Engineer: The target is a DUF2288 domain-containing protein from Pseudomonadota, possibly just one domain of it. Its sequence: MADSPEQLRARLEAETGPISWSELERHFARGVVIHVARELDLVEVAARMVEDDKDTMTSWLDTGQVNPATDEQARDWQDRSARFRAVVAAPWVVVQEQ

The binder is a nanobody, starting as: QVQLQESGGGLVQAGGSLRLSCAASGQISDTNNIGWFRQAPGKEREFVALINLIFGLTYYADSVQGRFTISRDNAETTVYLQMNSLKPEDTAVYYCAALRAGRVNFEFTADYWGQGTQVTVSS

Predicted structure:
């Protein structure tokens, strides 16, 4: 059953939670971590991914606001013991640093 | 509308390699994820691998992790499945499918399917 946009967002918000780098690392090793810039709404990004909104996702990729996590980022996160908010848009783990 | 055509199946000895191709046509600009599934005789169709065409990220079933690699060509119209270290239990009809992100389990709800290509791995 398809959710309304409001219902989908509420479900994703309820499923959003904290994750430390030490917990995130195994997902990064599997290549499924997507990083969201601090100026964006993490839940909205996840919603656009669930809705398969190619135009919006492509725009965020082109501006560097949403990207696959890089090895350089992972090294920085490990050095700082970074903490994140995370939500899953399976199989992707979508994260935003706190 | 997306049309998917698999090719590259065949007979190969255990330990060998094979590369499958999935040619996508039609409104391929609307397709965000392409995946491979397989079905052996008498078994349910199972997920094999997925590539997200926007981010280039890949994801694999545990049974093929480290042995299979999904990739795409520069024009992003063809997706490949490189299958190395093949085992007899990899014998199946392999299907290419267009998928939505965020679908739980990936077991089933592909928007579009190819017709399948047979892979047979002899001992």
């Amino acid at each position: 059953m398809a959710d309304s946009p409001e219902q989908l967002r509420a479900r994703l918000e309820a499923e959003t939670g904290p994750i430390s780098w030490s917990e995130l690392e195994r997902h990064f090793a599997r290549g499924v971590v997507i990083h969201v810039a601090r100026e964006l709404d993490l839940v909205e990004v996840a919603a656009r991914m669930v809705e398969d909104d190619k135009d919006t996702m492509t725009s965020w990729l082109d501006t560097g606001q949403v990207n696959p996590a890089t090895d350089e980022q992972a090294r920085d996160w490990q050095d700082r013991s970074a903490r994140f908010r995370a939500v899953v848009a399976a199989p992707w783990v979508v994260v935003q640093e706190q | 509308q997306v049309q998917l055509q698999e090719s590259g199946g065949g007979l190969v000895q255990a330990g060998g390699s094979l590369r499958l191709s999935c040619a996508a046509s039609g409104q391929i600009s609307d397709t965000n994820n392409i995946g491979w599934f397989r079905q052996a005789p008498g078994k349910e169709r199972e997920f094999v691998a997925l590539i997200n065409l926007i981010f280039g990220l890949t994801y694999y079933a545990d049974s093929v992790q480290g042995r299979f690699t999904i990739s795409r060509d520069n024009a992003e119209t063809t997706v490949y499945l490189q299958m190395n270290s093949l085992k007899p239990e990899d014998t199946a009809v392999y299907y290419c499918a267009a998928l939505r992100a965020g679908r739980v389990n990936f077991e089933f709800t592909a928007d579009y399917w190819g017709q399948g290509t047979q892979v047979t791995v002899s001992s």

Where does it sit?

Analyst: On a site where helices, strands and loops meet. The target offers a nonpolar patch around A90, P91 and W92, another around I34 and M57, and charged residues including R30, D52 and K54. All structures and binding effects here are inferred by computation, not measured. Numbering runs sequentially along each chain, without an antibody scheme.

Engineer: With that nanobody as the baseline, what does I54->Y in CDR2 do?

Analyst: Computed binding goes down. Isoleucine rests against target K54 and M57. Tyrosine keeps those contacts and hydrogen-bonds to the target backbone at D52, D53 and K54, while binder N32 loses touch with K54. The new bonds may not repay the cost of accommodating a ring.

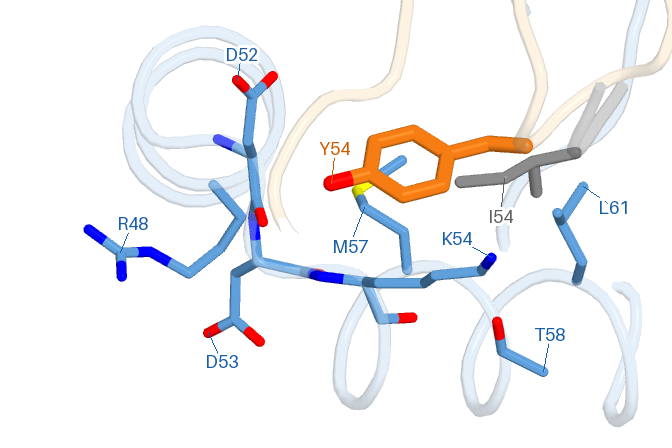
I54->Y, with the old side chain gray, the new one orange and target residues, including D52, K54 and M57, blue. Here and below, any dashes link polar atoms that lie close in one sampled model; only those that persist from model to model count as bonds in the text.

Engineer: And G102->A in CDR3?

Analyst: Computed binding is about level. Glycine's backbone hydrogen bond to target A90 disappears, and alanine only grazes A89 and A90. Binder Y59 also leaves target R30. The change is not kept.

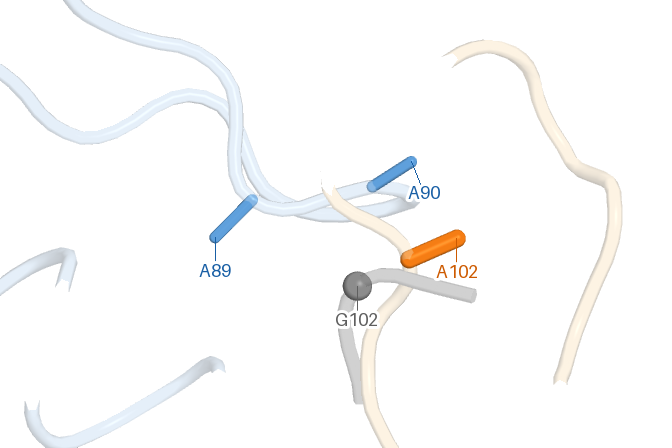
G102->A beside target A89 and A90.

Engineer: What about F106->T, also in CDR3?

Analyst: The prediction is roughly a tie, so phenylalanine stays. Its ring lies against target A90 and P91, whereas threonine finds no lasting partner. That contact apparently contributes little in this baseline.

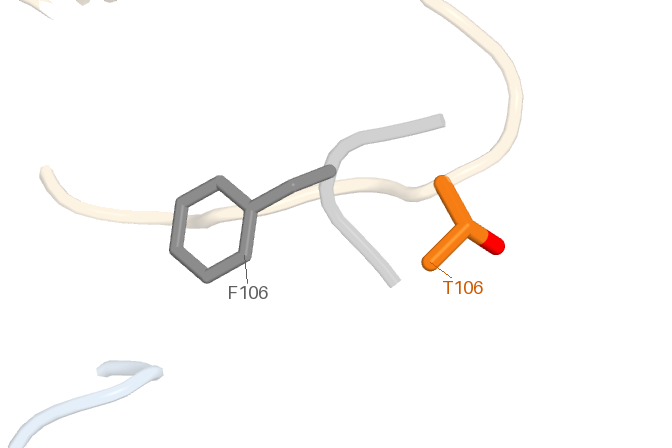
F106->T, with the old binder overlaid on the new pose.

Engineer: How does L57->N in CDR2 fare?

Analyst: It comes out behind in the prediction. Leucine touches target I34, P68 and W92. Asparagine gives up I34 and hydrogen-bonds to the backbone of target G31. A polar amide is probably a poor substitute among such nonpolar neighbours.

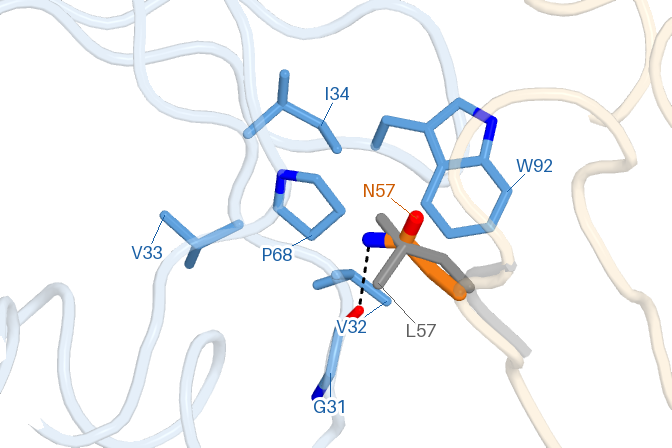
L57->N with target G31, I34, P68 and W92.

Engineer: And N52->S in the same loop?

Analyst: Computed binding goes up, and this mutant becomes the baseline. Either side chain contacts target W92. Elsewhere, binder R103 gains a salt bridge to target E15 and meets the like-charged R11, while binder F55 loses target M57. The smaller serine may let the loops settle differently.

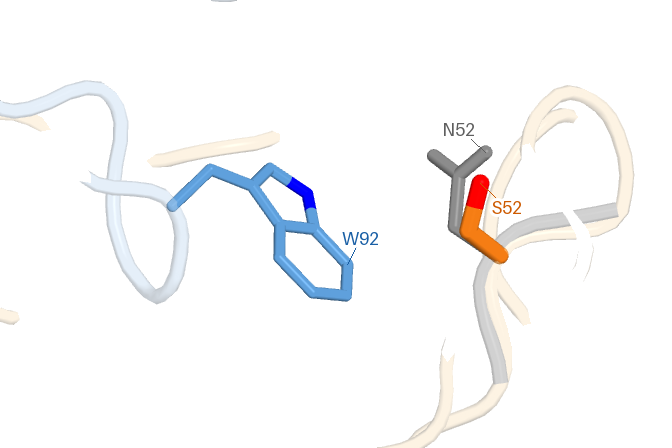
N52->S beside target W92.

Engineer: What happens with R100->Y in CDR3?

Analyst: The mutant falls far behind in the prediction. Arginine lies against target D52, which tyrosine scarcely reaches, and binder R103 loses contact with target R11 and V50. Removing a positive charge beside an aspartate is a plausible cause.

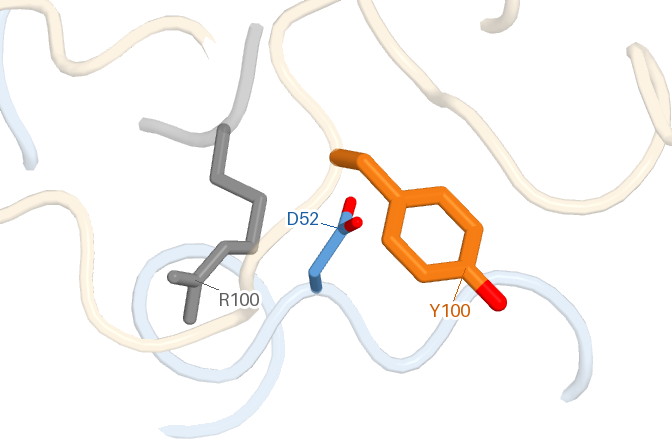
R100->Y near target D52, with the old binder overlaid on the new pose.

Engineer: What about N32->H in CDR1?

Analyst: Computed binding goes down. Asparagine hydrogen-bonds to both the side chain and backbone of target D52 and touches K54. Histidine retains the side-chain bond but loses the backbone bond and K54, suggesting that the compact amide fits better.

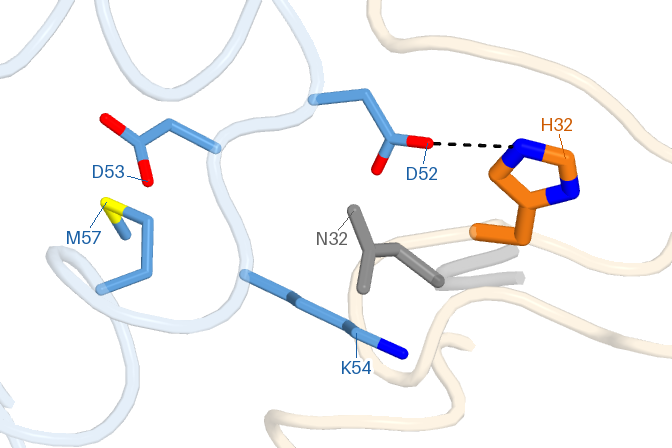
N32->H with target D52, D53, K54 and M57.

Engineer: And A101->M in CDR3?

Analyst: It comes out ahead in the prediction, making the baseline N52->S + A101->M. Alanine contacts target A89, and methionine reaches V50 as well. Binder R103 gains a salt bridge to target E51 and leaves R11, though binder G102 loses its bond to target A90. Fuller nonpolar contact and better charge pairing could both contribute.

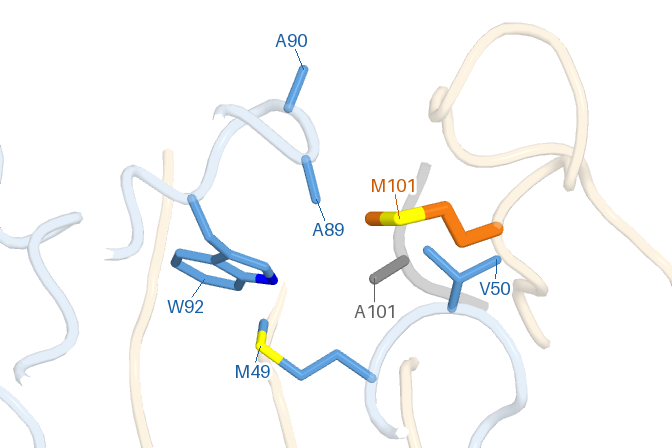
A101->M with target M49, V50, A89 and W92.

Engineer: What does N33->R in CDR1 do?

Analyst: Computed binding drops sharply. Asparagine only brushes target D52, while arginine forms a salt bridge with it. However, binder I54 loses target M57, binder F55 loses target V66, and binder F106 loses target E15. Making room for arginine may disturb more than its charge can repay.

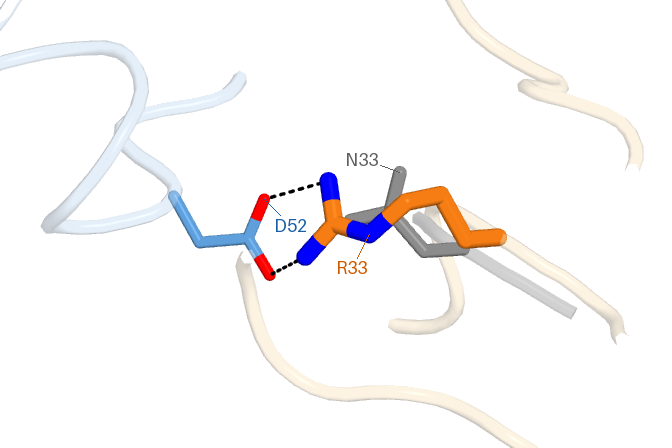
N33->R beside target D52.

Engineer: How about I54->W in CDR2?

Analyst: This one lands far behind in the prediction. Tryptophan adds target M49, D52 and L61 to isoleucine's contacts, but binder N32 no longer nestles against target D52 and K54. Tyrosine also disturbed N32, so large rings here probably crowd that neighbour.

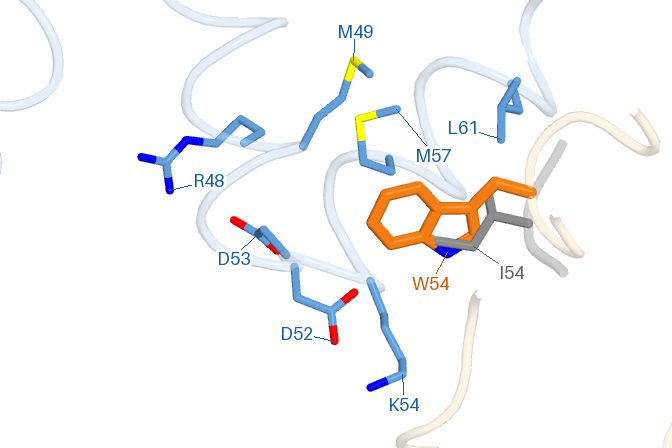
I54->W with target M49, D52, K54, M57 and L61.

Engineer: And N32->Y in CDR1?

Analyst: Computed binding goes down steeply. Asparagine's hydrogen bond to target D52 and contact with K54 vanish, and tyrosine holds on to nothing. The nanobody shifts, bringing binder D30 into a salt bridge with target K54, seemingly too little compensation. As with histidine, a ring appears to fit poorly.

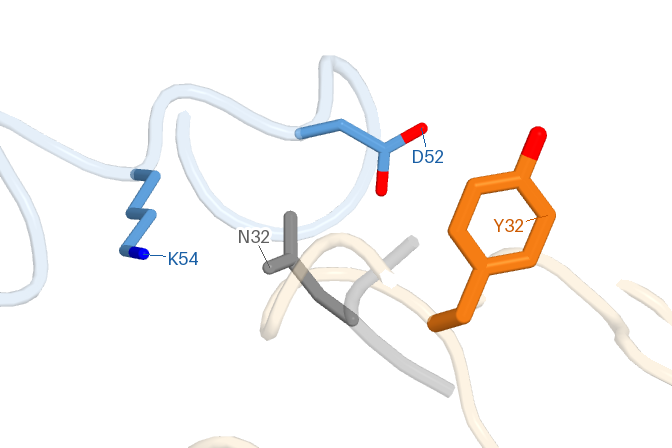
N32->Y with target D52 and K54.

Engineer: What about Y59->T in CDR2?

Analyst: The prediction puts it far behind. Tyrosine spans target R30, V32 and P91, but threonine reaches only V32. It is probably too short to cover this surface.

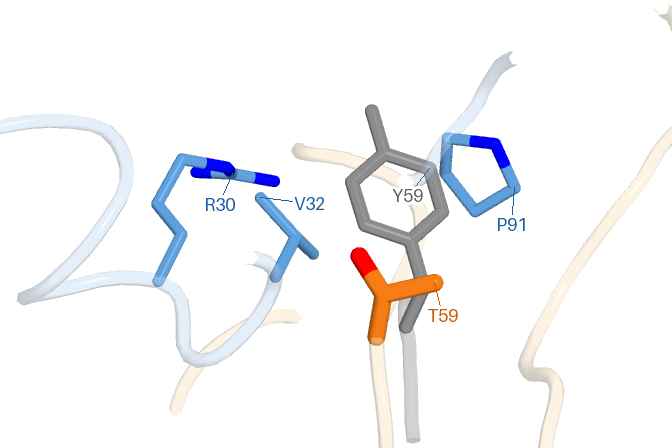
Y59->T with target R30, V32 and P91.

Engineer: And F55->I in that loop?

Analyst: Computed binding hardly moves, and the baseline stands. Isoleucine keeps phenylalanine's contacts with target I34 and M57 but drops L61, V66 and P68. Gains elsewhere may offset this, including a hydrogen bond from binder R100 to the backbone of target E51.

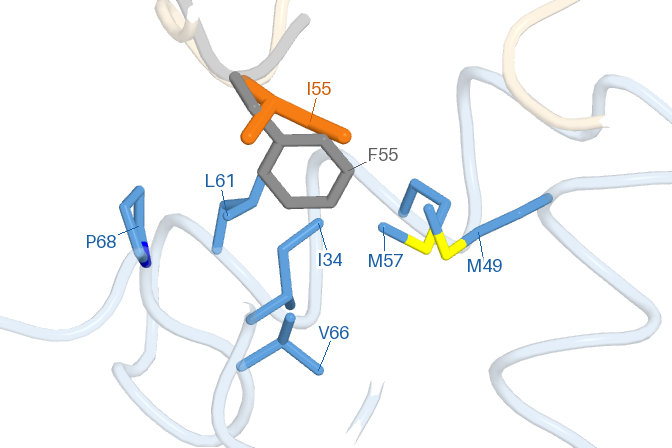
F55->I with target I34, M57, L61, V66 and P68.

Engineer: What does G102->A in CDR3 do on the present baseline?

Analyst: It comes out ahead in the prediction and is carried forward. Glycine here merely skims target V50, whereas alanine fits against M49, V50 and A89. Earlier, the same change cost a backbone bond to target A90. This baseline already lacks that bond, which may be why the added methyl group now pays off.

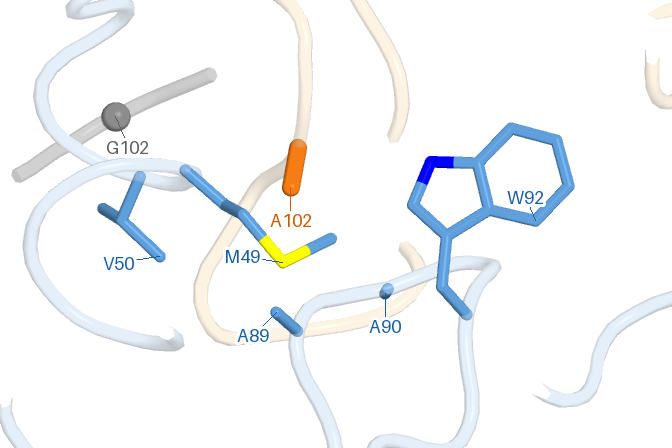
G102->A with target M49, V50 and A89, the old binder overlaid on the new pose.

Engineer: And its neighbour, R103->Y?

Analyst: Computed binding is essentially unchanged, so arginine stays. Both residues hydrogen-bond through their backbone to that of target A90, an interaction that need not depend on the side chain.

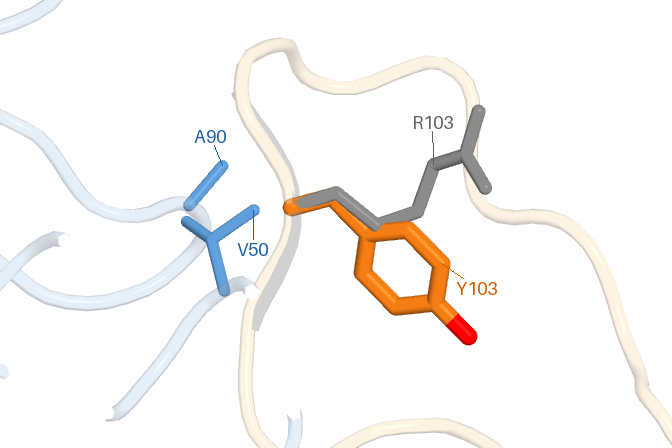
R103->Y with target V50 and A90.

Engineer: How does V104->G in CDR3 fare?

Analyst: It comes out far behind in the prediction. Valine sits against target R11 and V50, and glycine keeps neither. Binder S52 also loses target W92. Glycine likely leaves a gap and may loosen the loop.

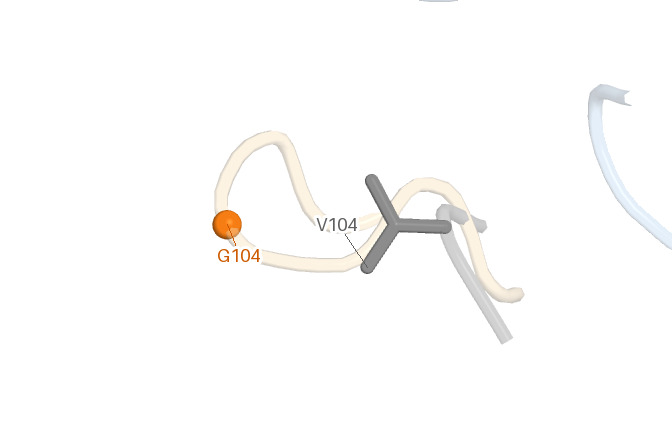
V104->G, with the old binder overlaid on the new pose.

Engineer: What about R100->L in the same loop?

Analyst: Computed binding goes down by a wide margin. Arginine now hydrogen-bonds to the backbone of target V50 and E51 and lies against D52, all of which leucine loses. Together with the tyrosine mutant, this suggests a need for a long, positively charged hydrogen-bond donor.

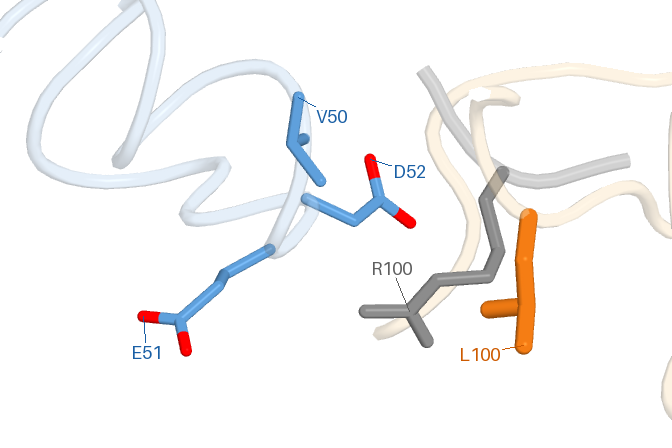
R100->L with target V50, E51 and D52.

Engineer: And D30->G in CDR1?

Analyst: The mutant comes out behind in the prediction. Aspartate and glycine both make only glancing contact with target D52, so the contacts do not explain the result.

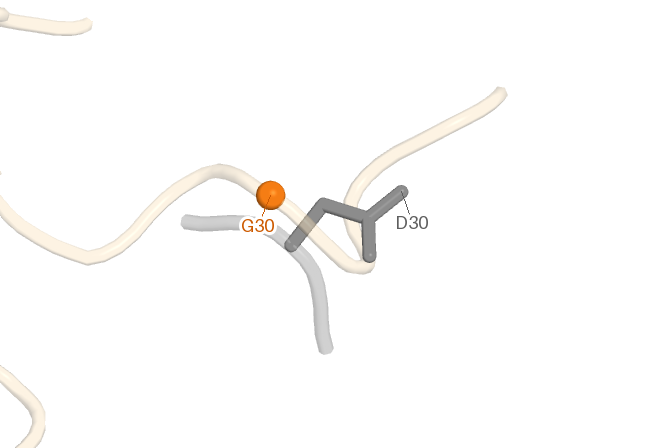
A close-up of D30->G in the binder.

Engineer: What does T58->M in CDR2 do?

Analyst: It draws about level in the prediction and is not kept. Both residues stay at the fringe of target R30, G31, V32 and W92, so the extra length finds no firm contact.

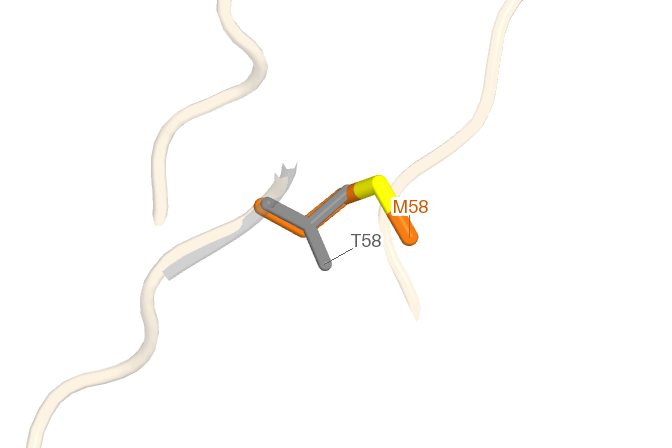
A close-up of T58->M in the binder.

Engineer: Which design is best overall?

Analyst: N52->S + A101->M + G102->A, which comes out far ahead of the start in the prediction, with a confidently modelled interface. Its sequence: QVQLQESGGGLVQAGGSLRLSCAASGQISDTNNIGWFRQAPGKEREFVALISLIFGLTYYADSVQGRFTISRDNAETTVYLQMNSLKPEDTAVYYCAALRMARVNFEFTADYWGQGTQVTVSS

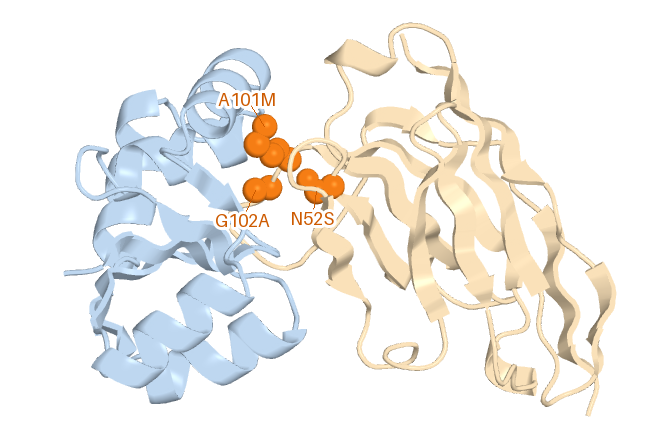
The final complex, with the target pale blue, the binder pale orange and the changed side chains as orange spheres.

Engineer: So what does this target want from a binder?

Analyst: Around target M49, V50 and A89, the predictions favor nonpolar CDR3 side chains: methionine at 101, alanine at 102 and valine at 104. By the acidic target E51 and D52, they favor well-placed hydrogen bonds from binder R100 and N32. In CDR2 they favor a small serine at 52 against target W92, aliphatic residues at 54 and 57, and tyrosine at 59 reaching across target R30, V32 and P91. Binder positions 55, 58, 103 and 106 each tolerate the one replacement tried.

The changes to avoid in the binder are rings at 32 or 54, arginine at 33, a polar amide at 57, shortening 59, losing arginine at 100, and glycine at 30 or 104. A new hydrogen bond or salt bridge does not by itself raise computed binding, so each change has to be judged together with what its neighbours gain and lose.